# Shaping a minibinder against an OmpW-family protein

A loop tyrosine, offering both a broad aromatic ring and a backbone open to hydrogen bonding, is the most distinctive residue of the site examined here. The target is an OmpW-family exported protein from a mine drainage metagenome, possibly a single domain of it, and the binder has 88 residues. All structures and binding effects are computed, and would have to be confirmed by experiment.

Target sequence: MQHKIATLALGTALALAATGAHAGNSYPNDVRIGAYLVHFDSTATDITGPYTVPGLNTSIGSTTTLYLAYVRQFTTHFQLELAMGWPPVTYAKAVGPAFVGSVPYNGRQIASIRWFSPTALLEYSFFSPQSTWRPFVGIGVNYTRFFSRQITAAGAAVSGGPTSISLPASVGPAVTGGVLYRLSARWHVVASYSVAQVNSRLTTDTAGVLRSSKIHFWPNAVVISVGYSF

Starting design: DFEEELEEDLEEVRELAEDLKEELKEEGVEITYTVEPFPNPYDPERPEIPLLVITFKDKDGKTMYVIQYFYEKEGAYEEILSTIRSVV

Predicted structure:
């Protein structure tokens, strides 16, 4: 699964590049690279399970990563964007009134999680391809897989020992809006904002003790990128 | 003997918790104390360790603080006392 999505995206990009002349646009393919600044409007249920004190919760820290995208224009106004971030690490932070010994739980990083979150977006660009400024809006689908899920020392302490973490993959809708500024026939800069629905159930296992929390991540991303059309 | 030292620590913490119940009674703070066997992830020859939980609730029943301690080693009394001093 993990490599099949990247392989399909690369294969799709190569196939679309080969058919570019048939789209009726001199440069219908666009590759973009930039910064992906992600903030999470996350909420979660309190952690529940055996040996779990009430009121323990989590929040998800912001992250920055590399933005990579391929965009194919197939009409004057419609285009498909296939985007991903270079897999970033985020930290789950503890929330709640608990102490482990003399150390407060609240605010400590308790887990680290690496994200793989490709997004496919159907976009409508305003005005014409020759316009200096082209605003756009889009809707699409996000797929998120979590890997390299690791408990920290603080997380293990509050859990009672070495702990494994499960976070099932998520599929959800995404929306985007942005503006493209045309530098030349082939070069552009793009600023965009996107939101995706990403949900999962955190499950932890400490020596057979199972605890869980339902998490709504709600990643919000600002993207600044440069694109090259061909 | 670790088991004997552990029993002494637990008794000291229990006495501390009872003393605190009396001291904080007029402020309306309710204290609960539990000890449960928790699976020991470290030593297969000692399959359980005590998990101590001390909960402090205000007069409205809202949780103020929760102290939990996995008795992997001795010395819990001083650590718990230190925590109580920092929040009370």
């Amino acid at each position: 699964m993990q490599h099949k999505i990247a392989t399909l995206a690369l294969g799709t990009a190569l196939a679309l590049a080969a058919t570019g002349a048939h789209a009726g646009n001199s440069y219908p393919n666009d590759v973009r690279i930039g910064a992906y600044l992600v903030h999470f409007d996350s909420t979660a249920t309190d952690i529940t399970g055996p040996y779990t004190v009430p009121g323990l919760n989590t929040s998800i820290g912001s992250t920055t990563t590399l933005y990579l995208a391929y965009v194919r224009q197939f009409t004057t106004h419609f285009q498909l964007e296939l985007a991903m971030g270079w897999p970033p690490v985020t930290y789950a932070k503890a929330v709640g009134p608990a102490f482990v010994g003399s150390v407060p739980y609240n605010g400590r990083q308790i887990a680290s999680i690496r994200w793989f979150s490709p997004t496919a977006l159907l976009e409508y660009s305003f005005f014409s391809p020759q316009s200096t400024w082209r605003p756009f809006v889009g809707i699409g689908v996000n797929y998120t897989r979590f890997f390299s899920r690791q408990i920290t020392a603080a997380g293990a302490a509050v859990s009672g020992g070495p702990t494994s973490i499960s976070l099932p993959a998520s599929v959800g809708p995404a929306v985007t809006g942005g503006v493209l500024y045309r530098l030349s026939a082939r070069w552009h800069v793009v600023a965009s904002y996107s939101v995706a629905q990403v949900n999962s159930r955190l499950t932890t296992d400490t020596a057979g003790v199972l605890r869980s929390s339902k998490i709504h991540f709600w990643p919000n991303a600002v993207v600044i990128s440069v694109g090259y059309s061909f | 003997d670790f088991e004997e030292e552990l029993e002494e620590d637990l008794e000291e913490v229990r006495e501390l918790a009872e003393d605190l119940k009396e001291e904080l009674k007029e402020e309306g703070v309710e204290i609960t104390y539990t000890v449960e066997p928790f699976p020991n992830p470290y030593d297969p020859e000692r399959p359980e360790i005590p998990l101590l939980v001390i909960t402090f609730k205000d007069k409205d029943g809202k949780t103020m603080y929760v102290i939990q301690y996995f008795y992997e080693k001795e010395g819990a009394y001083e650590e718990i006392l230190s925590t109580i001093r920092s929040v009370v």

At the outset, the binder's first two strands gather around that tyrosine, target Y51. Its third strand forms backbone hydrogen bonds with target P97, F99 and G101, and its second helix lies against F99, G101 and S102. Two binder loops reach the target stretch from V158 to P162. Each step mutates the best binder so far, called the template.

## 1. E36D

Taken alone, the E36D variant is predicted to bind more tightly than the starting design. Glutamate and aspartate both rest against target Y51 from the first strand. The side chain shortens and keeps its charge, but the contacts do not explain the gain. D36 enters the template.

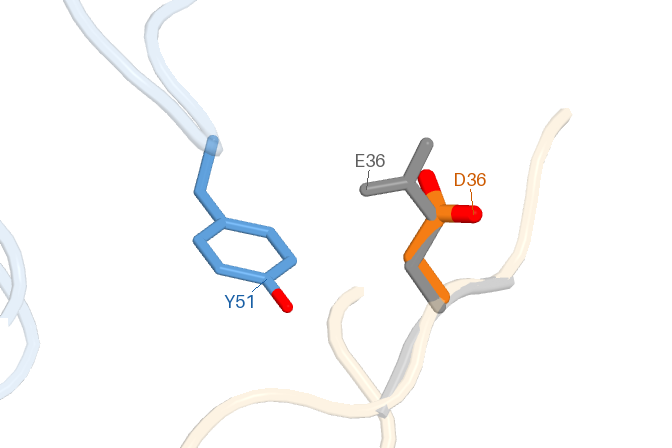
E36D beside target Y51, with the old side chain in gray, the new one in orange and the target in blue. These views use one predicted model apiece and draw its polar contacts as dashes; the text goes by what most predictions agree on, which may be fewer bonds.

## 2. P39Q

Predicted affinity with P39Q is greatly diminished versus the template. Proline in the first strand lies against target Y51 and V209, whereas glutamine finds no lasting partner and the binder adopts a different pose. The compact, rigid ring probably supplies both a nonpolar surface and a suitable backbone shape. P39 stays.

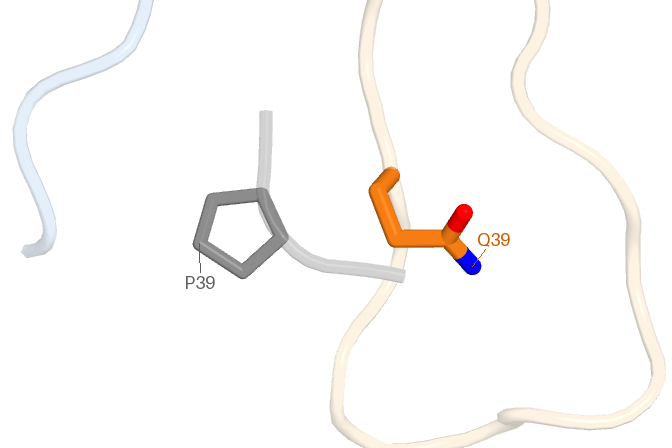
P39Q, with the old binder overlaid on the new pose and no target residue near enough to draw.

## 3. F70I

Relative to the template, F70I makes the design a far poorer binder in the prediction. Phenylalanine, in the loop after the third strand, covers target V158, S159 and G160; with isoleucine, the complex cannot be modelled reliably. A branched aliphatic group may be a poor substitute for a flat ring here. F70 is kept.

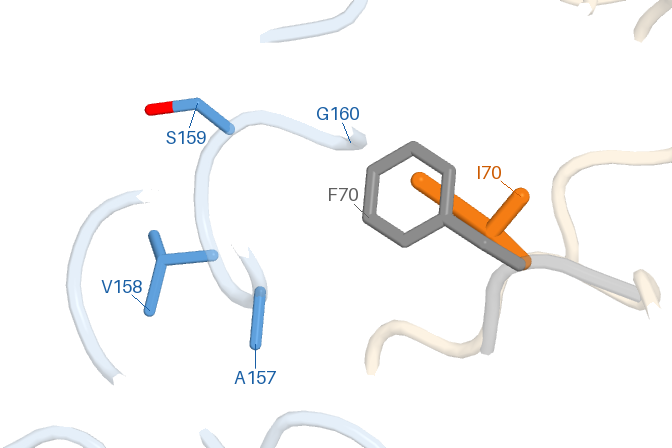
F70I with target A157, V158, S159 and G160.

## 4. F38T

On its own, F38T is expected to bind less tightly than the template. The first-strand phenylalanine spans target Y51, G160 and V209, while threonine reaches only Y51. Binder Y42 gains a contact with target G161, but this apparently cannot replace a ring that bridges separate target segments. The mutation is dropped.

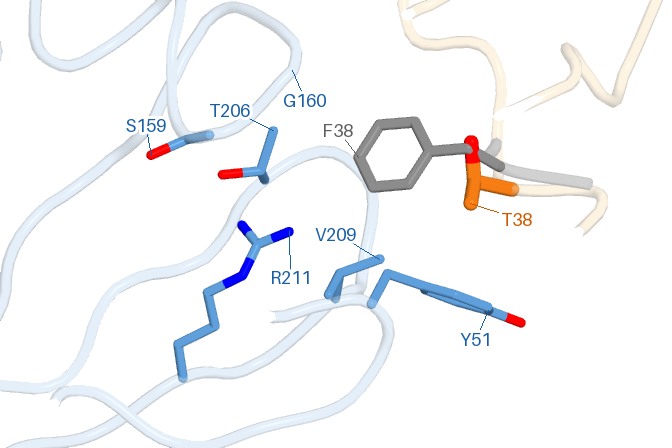
F38T among target Y51, S159, G160, T206, V209 and R211.

## 5. F70Y

Computed affinity with F70Y remains at about the template's level. Tyrosine preserves the packing against target V158, S159 and G160, and adds hydrogen bonds to R211 and the backbone of V158 and S159. The cost of stripping water from these polar groups may offset the new bonds. Read with step 3, this suggests that the ring matters most. The template keeps F70.

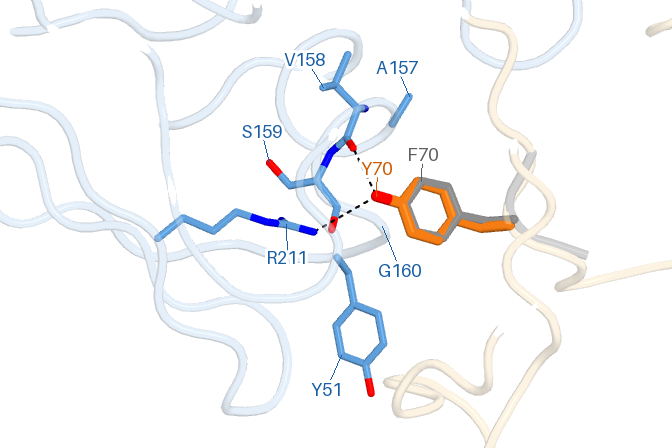
F70Y with target Y51, A157 to G160, and R211.

## 6. F38I

Compared with the template, F38I yields a poorer predicted binder. Like threonine, isoleucine holds target Y51 but loses G160 and V209, and binder Y42 again picks up target G161. Since isoleucine is nonpolar, the shared deficit is probably one of reach and shape. F38 remains.

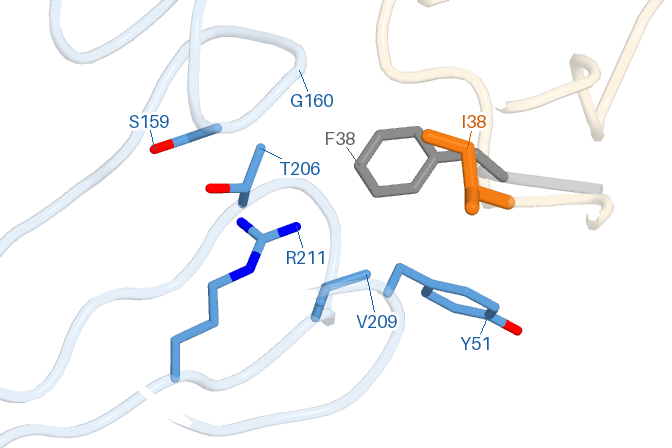
F38I among target Y51, S159, G160, T206, V209 and R211.

## 7. L51R

Taken alone, the L51R variant is modelled to bind about as tightly as the template. Arginine in the second strand still lies against target Y51, plausibly through its aliphatic stem, and adds a hydrogen bond to that residue's backbone. Binder Y65 and T83 gain packing with target F99 and S102 respectively, while binder Q68 loses target V100. These exchanges seem to balance, and L51 is retained.

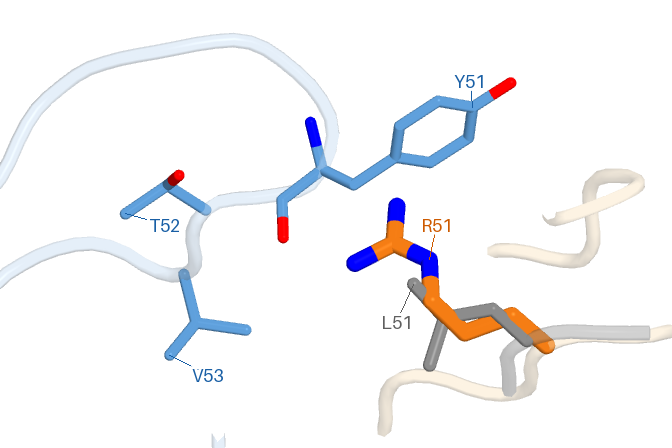
L51R beside target Y51, T52 and V53.

## 8. F2Y, P41A and V53I

With F2Y, P41A and V53I together, predicted affinity improves over the template. Position 2, in the first helix, has no stable target contact before or after. Alanine at loop position 41 meets target P162 as proline does. At binder position 53, in the second strand, the larger isoleucine leans on target Y51, where valine meets target V53.

Elsewhere, binder Y42, T63 and I67 gain contacts with target G161, P97 and F99 respectively. No single mutation can be credited, and all three enter the template.

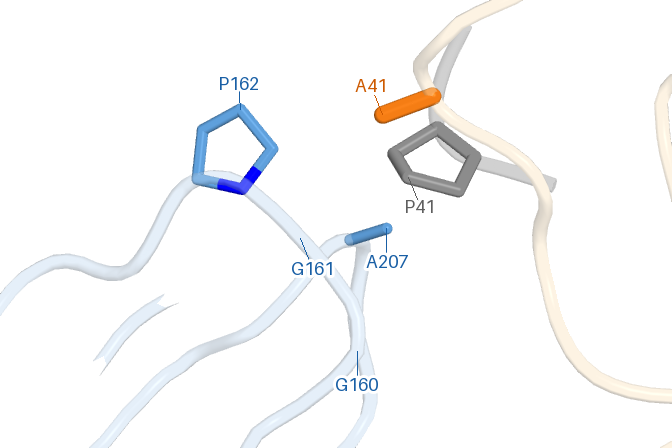
P41A with target G160, G161, P162 and A207.

## 9. I53Q, Y65K and E79D

Relative to the template, I53Q, Y65K and E79D make a poorer predicted binder. Q53 trades packing against target Y51 for a hydrogen bond to its backbone. In the third strand, K65 keeps target F99 but loses P97. In the second helix, D79 gives up glutamate's packing with target G101 and S102 and its hydrogen bonds to S102, perhaps because it is too short.

Binder T63 also leaves target P97, and binder Q68 loses its bond to the target V158 backbone. The decline cannot be assigned to one mutation, and none is kept.

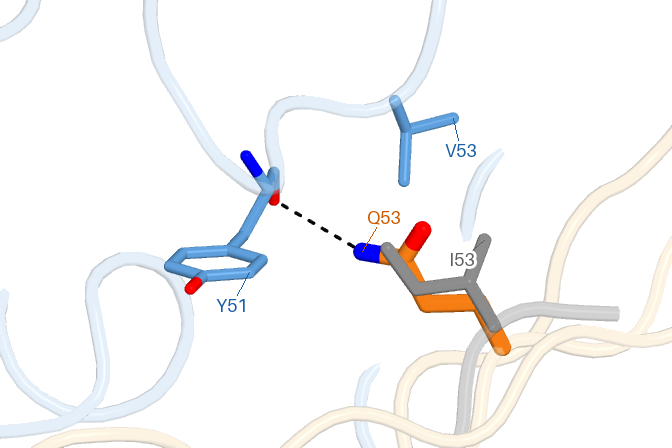
I53Q beside target Y51 and V53.

## 10. I53M

By itself, I53M is expected to bind about as tightly as the template. Isoleucine sits against target Y51, whereas methionine only grazes target Y51 and V53. Close packing at this position therefore seems dispensable, at least with a nonpolar replacement. I53 stays.

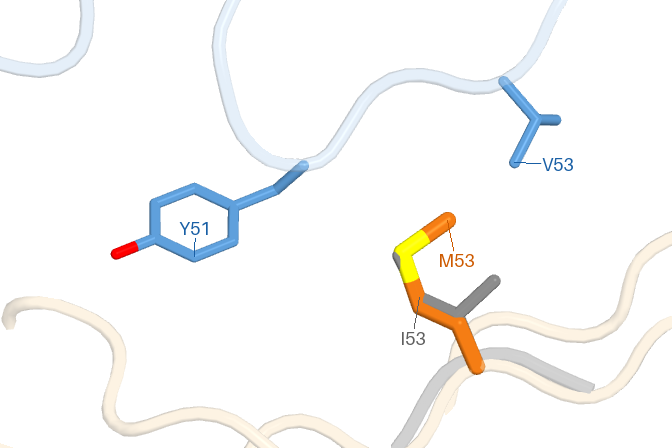
I53M beside target Y51 and V53.

## 11. F38V

Computed affinity with F38V is diminished versus the template. Valine touches target Y51 but not G160 or V209, repeating the pattern of threonine and isoleucine. Binder P37 also loses its backbone bond to target Y51, and binder A41 and F70 part from target P162 and V100 respectively. The large ring, which is kept, may help seat the surrounding interface.

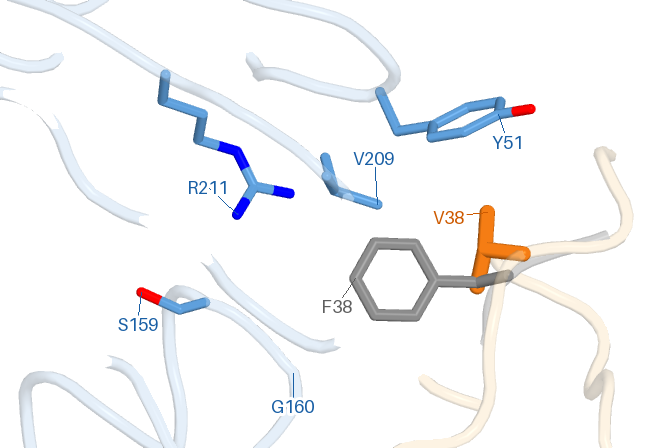
F38V among target Y51, S159, G160, V209 and R211.

## 12. T63I

Against the template, T63I makes a far poorer binder in the prediction. This third-strand residue exchanges target P97 for P54, while binder P37 loses its bond to target Y51 and binder E79 its packing with target G101. The bulkier, nonpolar side chain may draw the binder out of alignment, which would account for these distant losses. T63 is retained.

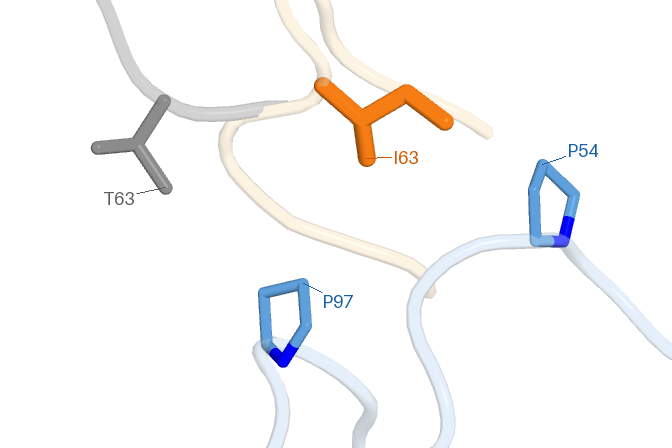
T63I with target P54 and P97, the old binder overlaid on the new pose.

## 13. D36E

Taken alone, the D36E variant is predicted to bind about as tightly as the template. Either acid rests against target Y51. Reversing step 1 thus carries no evident cost, so the earlier advantage of aspartate may depend on the surrounding sequence. The template keeps D36.

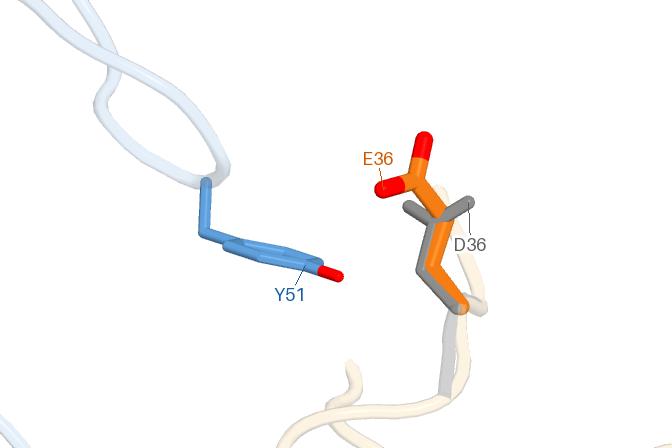
D36E beside target Y51.

## 14. P37I

Modelled affinity with P37I is essentially that of the template. Both residues hydrogen-bond to target Y51 through the first-strand backbone, an interaction that needs no particular side chain. This probably explains the tolerance, in contrast to binder P39, which packs against the target. P37 stays.

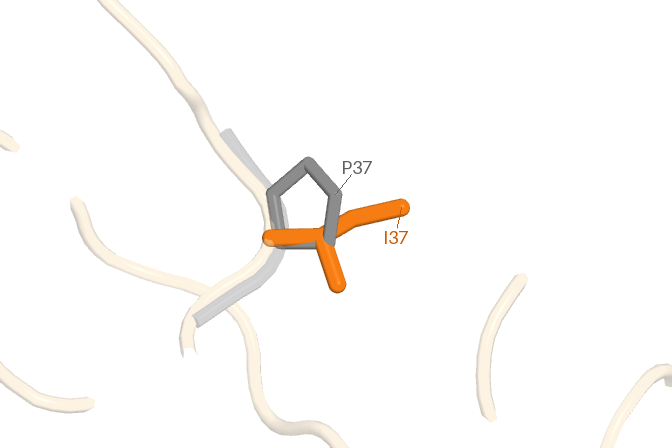
P37I, with no target residue near enough to draw.

## 15. Y65F

Relative to the template, Y65F gives a poorer predicted binder. Tyrosine lies against target P97 and F99, which phenylalanine merely brushes. Binder T63 and Y69 also lose target P97 and G101 respectively. The hydroxyl may help position the ring, although the contacts show no target hydrogen bond to explain how. Y65 is kept.

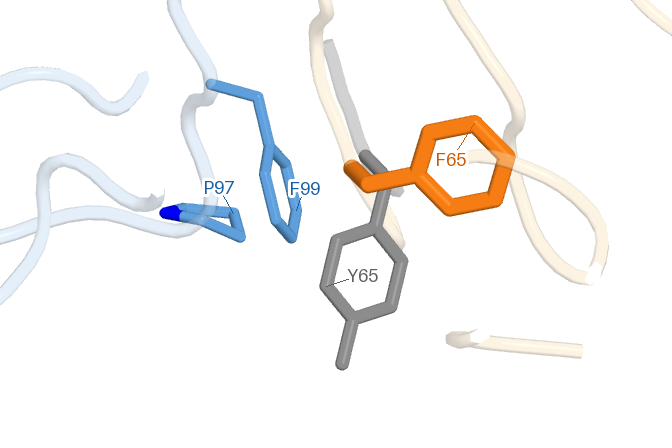
Y65F beside target P97 and F99.

## 16. Y65H, I67R and F70S

Taken as a whole, the variant with Y65H, I67R and F70S is expected to bind far less tightly than the template. In the template, Y65 meets target P97 and F99, I67 meets F99, and F70 meets V100 and G160. With polar replacements at all three positions, no reliable arrangement emerges. Loss of nonpolar surface is a plausible cause, though the individual effects cannot be separated. All three mutations are discarded.

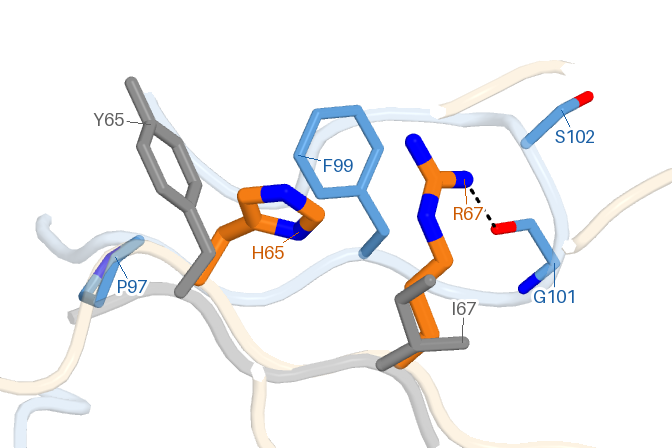
I67R and Y65H with target P97, F99, G101 and S102.

## 17. Q68F

With Q68F, predicted affinity improves over the template. Glutamine in the third strand pairs its backbone with target F99 and G101 and also bonds to the V158 backbone; phenylalanine simply rests on G101. Binder M64 gains target P97 and F99, and binder Y65 gains target V53. Binder T63 leaves target P97, while binder V66 loses target V53 and its backbone bond to P97.

The backbone pairing made at the outset by binder V66 and Q68 now belongs to Y65 and I67. The strand appears to have slipped by one residue, so the gain may reflect this new register as much as the ring itself. F68 is adopted.

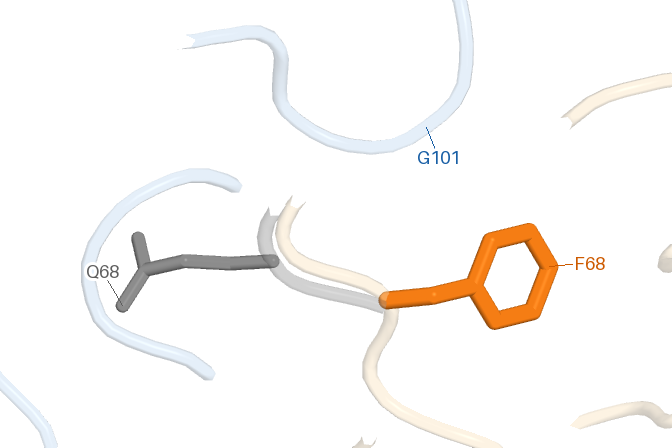
Q68F beside target G101, the old binder overlaid on the new pose.

## The resulting design

The best design overall is that of step 17. It carries F2Y, E36D, P41A, V53I and Q68F, has a confidently modelled interface, and is predicted to bind far better than the starting design.

Final sequence: DYEEELEEDLEEVRELAEDLKEELKEEGVEITYTVDPFPNAYDPERPEIPLLIITFKDKDGKTMYVIFYFYEKEGAYEEILSTIRSVV

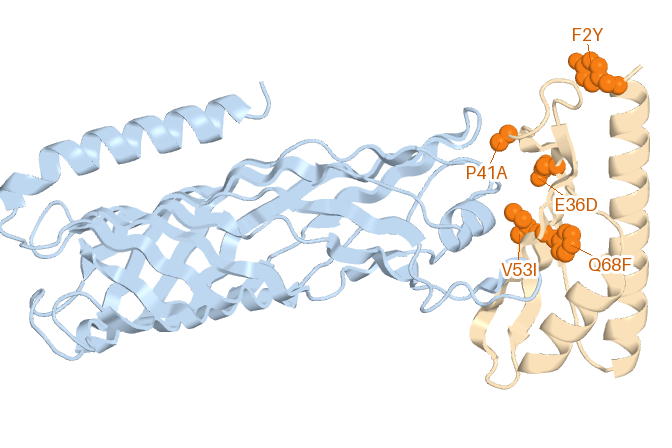
The whole final complex, with the target in pale blue, the binder in pale orange and side chains that differ from the start as orange spheres.

## What the target asks of a binder

Around target Y51, the predictions favor phenylalanine at binder position 38, reaching across to target G160 and V209, and proline at 39, which ends up against target A207 and V209. Nearby binder positions are more permissive: 36 accepts either acid in the later template, 37 proline or isoleucine, 51 leucine or arginine, and 53 isoleucine or methionine.

Along target P97 to G101, they favor a paired strand bearing nonpolar and aromatic side chains, as in binder M64, Y65, I67 and F68, with single mutations supporting Y65 and F68. Binder E79, T83 and V87 flank this strand from the second helix, though none is tested alone. An aromatic ring also seems preferred over target V158 to G160. Binder F70 supplies it at first, and Y69 does so in the final design, adding a hydrogen bond to target R211.

The predictions argue against smaller side chains at binder position 38, glutamine at 39, isoleucine at 63 or 70, and simultaneous polar replacements at 65, 67 and 70. Added hydrogen bonds at 51 and 70 bring no clear computed gain. The favored designs preserve the backbone pairing and keep broad rings against the target's loops.